Client: The target is polyketide cyclase, with this sequence: MEAAMWTYQHSIETAAAPEAIWRLWADVDGWGEWNAEIEKIDFRGPFAVGAGIAMTPPGEDPIELTVVELGEGEHFTDEARFGGLVLRTTHRLVPLGPGRTEVVYRMEISGEGADQVGPEIGPGITADWPDTMAALVAHAARG

The starting minibinder is: LSNMTMDEKLELAKFLVKMKRETEEAVRSGKGGSVNSSELRELIEILSELIEKVRKAIRHLGH

Structure prediction before any mutation:
Amino acid sequence: MEAAMWTYQHSIETAAAPEAIWRLWADVDGWGEWNAEIEKIDFRGPFAVGAGIAMTPPGEDPIELTVVELGEGEHFTDEARFGGLVLRTTHRLVPLGPGRTEVVYRMEISGEGADQVGPEIGPGITADWPDTMAALVAHAARG
Amino acid sequence: LSNMTMDEKLELAKFLVKMKRETEEAVRSGKGGSVNSSELRELIEILSELIEKVRKAIRHLGH
């Protein structure tokens, strides 16, 4: 495993049930219902290591993601590759006590040129995470 | 930029960032040859503007 040249993590605490949050992550075709940065999903399940996900952002070509790690009900990591750059995004649920769950998003940018380009592009790529994660937990609380 | 693929946008970002850092080093070291530091600083500003445009084009990689 290559060492990440740029990493960033954001977390929030929520009273939303961790099972409801996991259900939203596992319902990959439904990601666009709460995530405004996703216009379309083409998913060829099951939601497991090796799964391919074609995620289309607004006005862009699809981005191909591969699930590379998954612990049912706890976390998953997907990976996008662009030439020599590798972007891994991990989504994790951490129990904090009764009725309290931490939701953690982490990005790791590695590969060729990541030491220079990662710090320049990573903040922009993750800038929407507070809003995206708030929408996730709000959506989970309703359902 | 609107007609570029995401692969092309990321390759452009890598190129622009490399150029900017090399130009910044030339300013810090004083080794820009006959190019004076005001010209090098102007190039840094241009590269920064181009990098910002590419950042906007690739920010949708987050999810």

Consultant: All the structures and binding outcomes here are computed predictions, not measurements.

Client: The first round puts K9H into the binder. What happens?

Consultant: It is predicted to impair binding. K9, in the binder's first helix, forms a salt bridge with target E60, while histidine finds no lasting contact. Being shorter and mostly uncharged, it is probably a poor partner for that carboxylate. K9 stays.

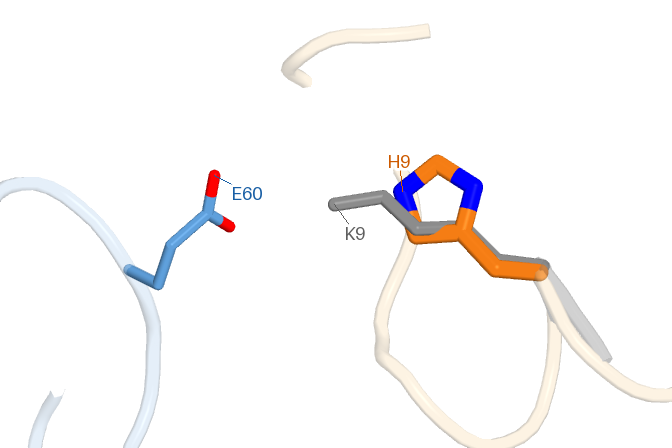
K9H beside target E60, with the old side chain in gray, the new one in orange and the target's residues in blue. Dashes in these pictures mark polar contacts in a single prediction; the text counts only contacts that most of the models share.

Client: What about R21V, further along that helix?

Consultant: That gives a better predicted binder, which becomes the incumbent. Arginine rests against target Q116 and pairs with target E120, and valine keeps only the Q116 contact. This salt bridge appears dispensable, though the contacts don't explain why the substitution helps.

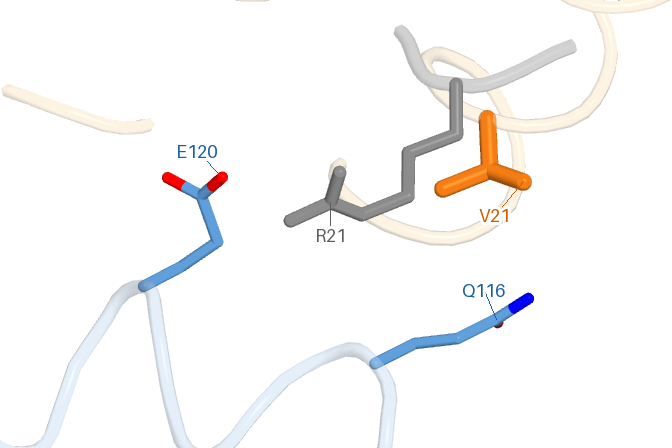
R21V with target Q116 and E120.

Client: With V21 in place, how does K18Y fare?

Consultant: It is inferior by the score, so K18 stays. Both side chains only graze target Q116. Binder K20 gains a salt bridge to target E120 and binder H60 meets target E60, but these additions don't make up for the substitution.

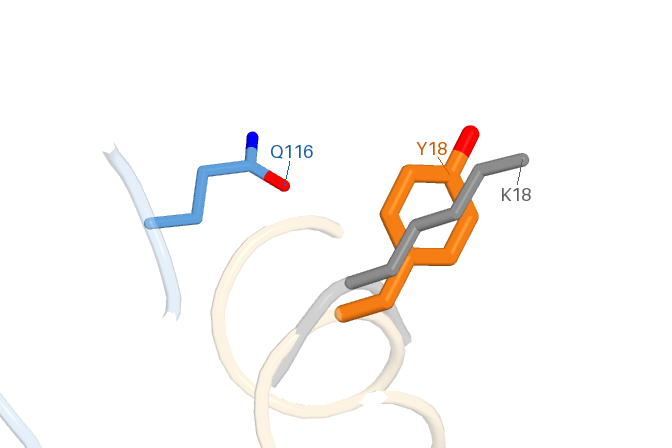
K18Y near target Q116.

Client: And I58L, in the second helix?

Consultant: The result is a poorer predicted binder, and it is dropped. Either residue sits against target I121, and binder H60 again picks up target E60. Leucine branches further from the backbone than isoleucine, so shape may matter here as well as hydrophobicity.

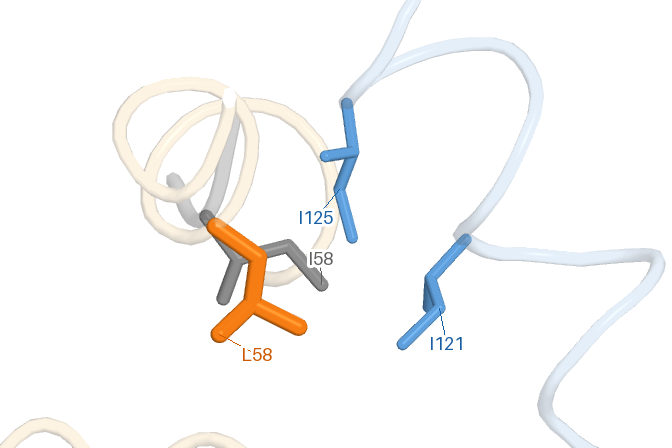
I58L with target I121 and I125.

Client: What does K14L do?

Consultant: It impairs predicted binding. From the first helix, lysine both lies against target V117 and forms a salt bridge with target E112. Leucine keeps the former and adds target G113, but cannot pair with a carboxylate. The site seems to suit a long carbon chain with a charged tip, and K14 remains.

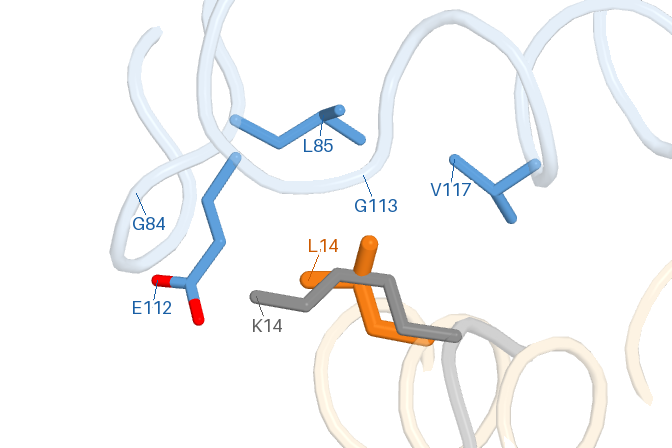
K14L among target G84, L85, E112, G113 and V117.

Client: How about T5S?

Consultant: The score is essentially unchanged, and the incumbent stands. This binder loop residue only brushes target D61 in either form, so threonine's methyl group seems to contribute little.

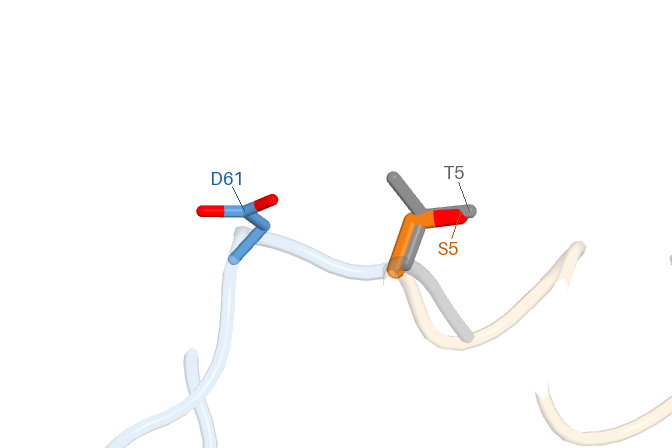
T5S near target D61.

Client: What comes of K18R?

Consultant: It is level with the incumbent by the score and isn't adopted. Arginine has the same faint contact with target Q116 as lysine. Since it is tolerated where tyrosine is not, positive charge may be what counts here.

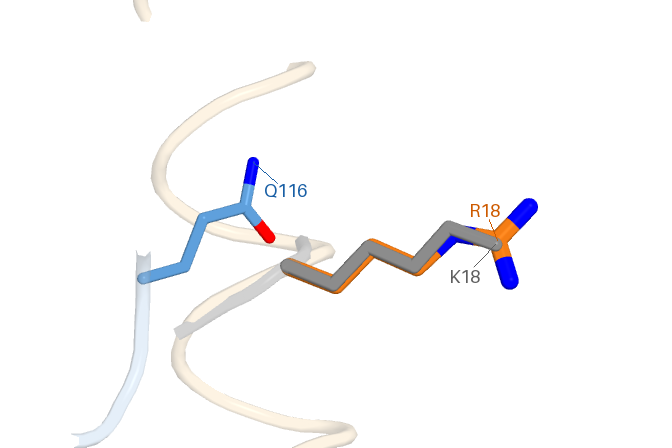
K18R near target Q116.

Client: And H60P, near the end of the second helix?

Consultant: Predicted binding stays about the same, so H60 is kept. Histidine hydrogen-bonds to target E37 and leans on target P57 and P58, whereas proline lies against target E37 and D128. Binder H63 loses its backbone hydrogen bond to target N35, while binder L10, K14 and I58 gain contact with target I121, L85 and I125, respectively. The gains and losses may cancel.

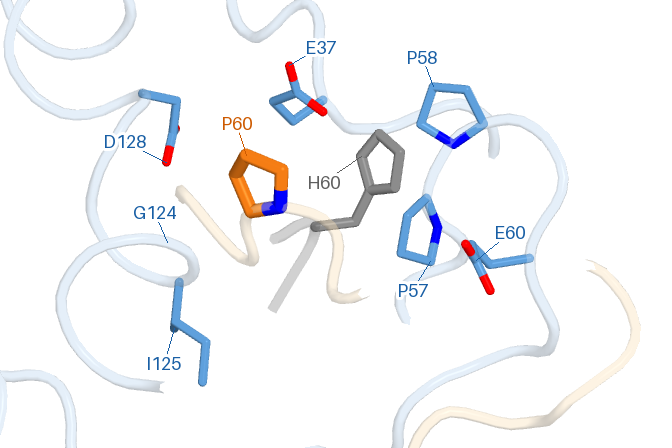
H60P among target E37, P57, P58, E60, G124, I125 and D128.

Client: How does the round with I58V go?

Consultant: This design is far superior by the score and becomes the incumbent, carrying R21V+I58V. Valine still sits against target I121, but the binder's first helix now engages target G83: binder D7 and K14 hydrogen-bond to its backbone, and binder E11 rests against it. Valine keeps isoleucine's branching with one carbon fewer, which may let the binder settle in a way the bulkier isoleucine and leucine don't. Binder H60 gives up its hydrogen bond to target E37.

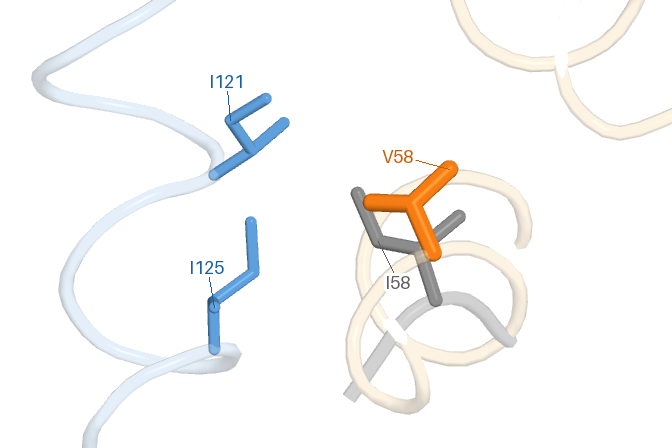
I58V with target I121 and I125.

Client: What does M6R do on that background?

Consultant: It is predicted to impair binding severely and is discarded. Methionine, early in the first helix, lies against target F82. Arginine keeps that contact, reaches target I63, hydrogen-bonds to the backbone of target D61 and P62, and pairs with target E60. Meanwhile binder K9 and H60 lose their polar links to E60, so arginine may be displacing more useful partners.

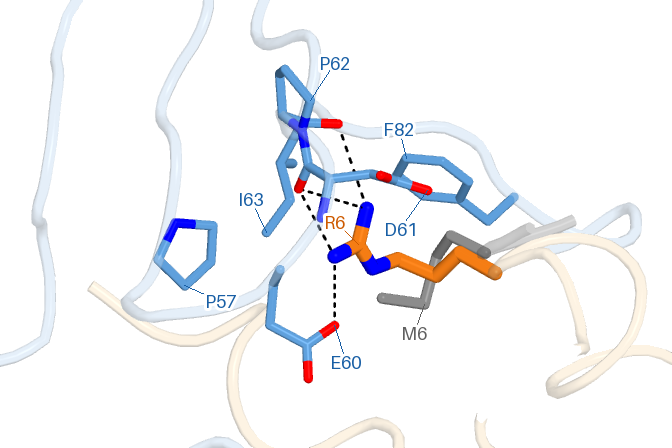
M6R among target P57, E60, D61, P62, I63 and F82.

Client: And V17T?

Consultant: There is no real change by the score, and V17 stays. In the first helix, valine touches target Q116 and E120. Threonine keeps both and adds target V117, while binder I51 meets target E120. The two side chains have nearly the same shape, which probably explains the tolerance.

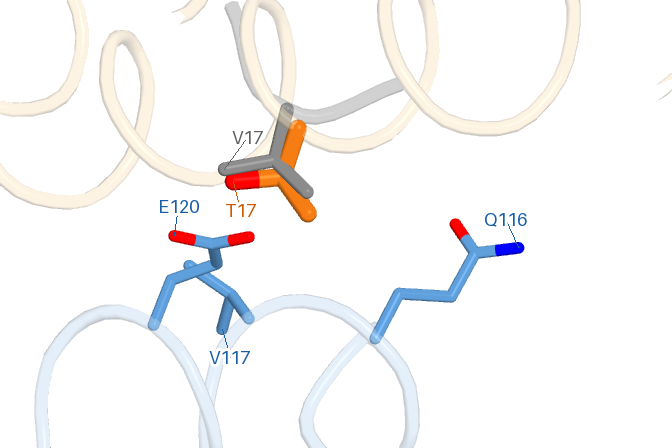
V17T with target Q116, V117 and E120.

Client: What about K9R?

Consultant: It makes a comparable predicted binder, so the incumbent holds. Arginine preserves the salt bridge to target E60. Taken with the histidine result, this suggests that either long, positively charged side chain will serve.

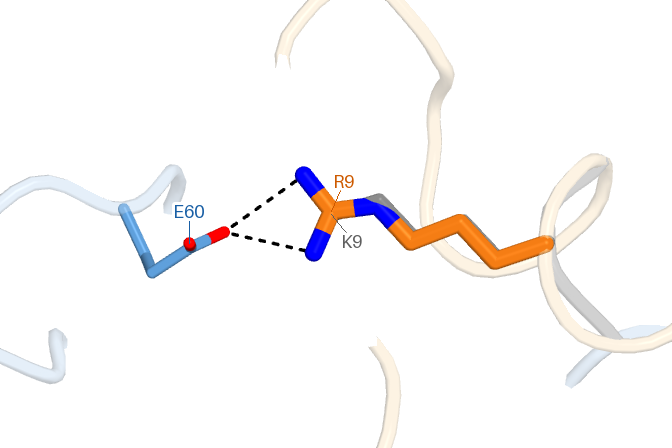
K9R beside target E60.

Client: How does S2K turn out?

Consultant: Predicted binding hardly moves, and S2 is retained. Neither residue in this binder loop makes sustained contact with the target, so the added charge has no evident partner.

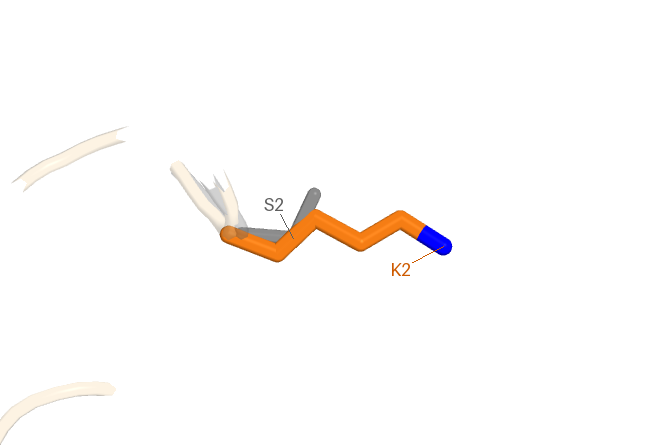
S2K, with no target residue close enough to draw.

Client: And S34P?

Consultant: The two designs are about even by the score, so serine stays. This loop position doesn't engage the target before or after, and it seems to accept proline's stiffer backbone without benefit.

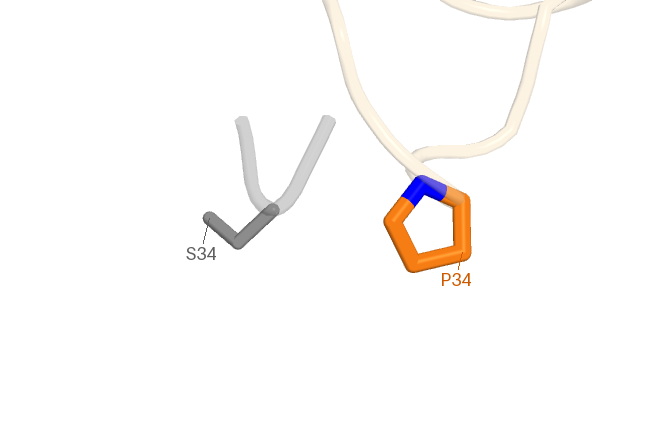
S34P, with the old binder laid onto the new pose and no target residue close enough to draw.

Client: What happens with K18D?

Consultant: It is a poorer predicted binder and is set aside. Aspartate skims target Q116 just as lysine does, but binder E11 and K14 lose their hold on target G83, and K14 also leaves target L85. With arginine tolerated and both tyrosine and aspartate disfavored, a preference for positive charge near this acidic target is a reasonable inference.

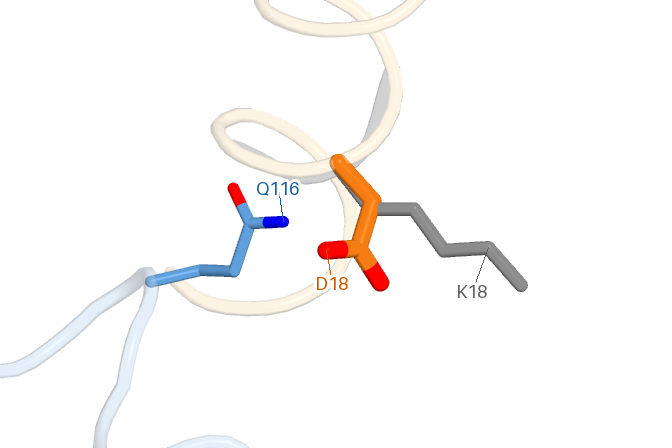
K18D near target Q116.

Client: How about D7P?

Consultant: That substitution is inferior by the score, so D7 remains. Proline still meets target F82 but loses aspartate's hydrogen bond to the backbone of target G83. Binder E11 and K14 also let go of G83, and K14 of target L85. Proline has neither a polar side chain nor a backbone NH, and may shift how this end of the helix sits.

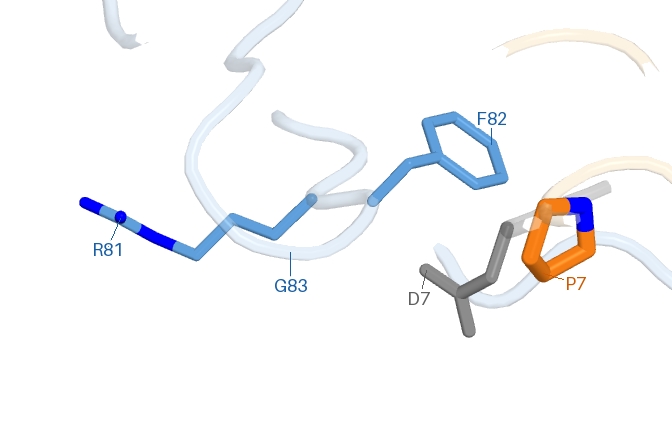
D7P with target R81, F82 and G83.

Client: What is the outcome for M6Q?

Consultant: It is predicted to impair binding and isn't kept. Glutamine still lies against target F82, and binder R59 gains contact with target G124, but binder H60 loses its hydrogen bond to target E60. As with arginine, a polar side chain probably suits the aromatic ring less well than methionine does.

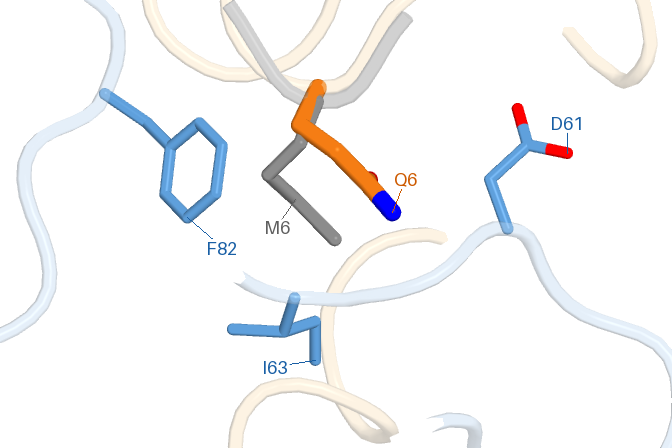
M6Q with target D61, I63 and F82.

Client: And V17L?

Consultant: It gives a much poorer predicted binder, leaving the incumbent in place. Leucine trades target Q116 for V117 and keeps target E120, against which binder R55 now also presses. Binder D7, E11 and K14 all lose target G83. Since valine-sized threonine is tolerated, the extra bulk may lever the first helix away from that loop.

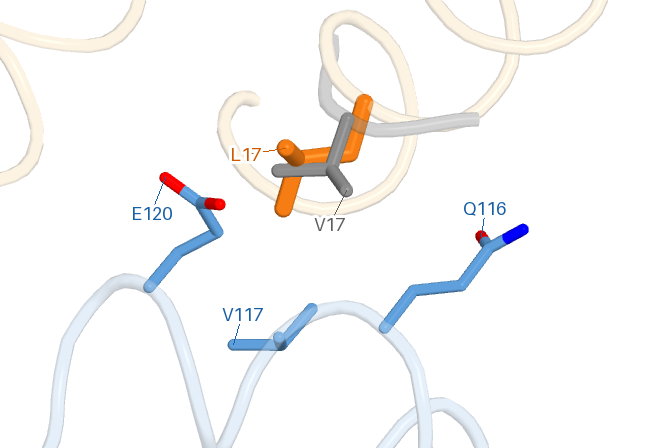
V17L with target Q116, V117 and E120.

Client: Which design comes out best overall?

Consultant: The one carrying R21V+I58V, which is far superior to the start by the score and has a confidently predicted interface. Its sequence is: LSNMTMDEKLELAKFLVKMKVETEEAVRSGKGGSVNSSELRELIEILSELIEKVRKAVRHLGH

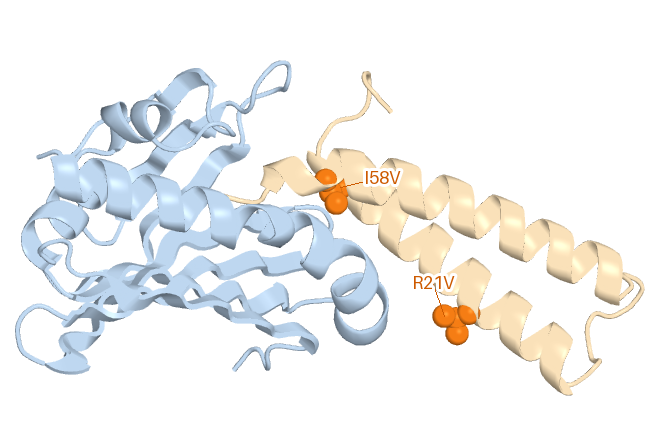
The whole final complex, with the target in pale blue, the binder in pale orange and the R21V+I58V side chains as orange spheres.

Client: So what does this target want from a binder?

Consultant: The predictions favor closely fitted hydrophobic contacts bordered by polar ones. In the binder's first helix, M6 and L10 cover target F82, while D7, E11 and K14 engage the target loop at G83. Binder position 9 wants a long positive side chain for target E60, position 14 prefers lysine to leucine, 17 suits a small branched residue, and 18 seems to want positive charge. Valine is preferred to arginine at 21.

In the second helix, the predictions favor compact valine at 58, against target I121. Binder R55 pairs with target E120, and binder R59 with target E37 and D128. Binder L61 nestles among target I63, F82, L87 and I125, and the terminal H63 reaches target N35, M55, L65 and D78. These four binder residues are never varied, so their importance is inferred from the modelled structure alone.

The predictions argue against leucine at binder positions 17 or 58, polar replacements at 6, proline at 7, and removing the positive charge at 9, 14 or 18. A substitution that gains contacts of its own can still impair predicted binding, so check what its neighbors lose.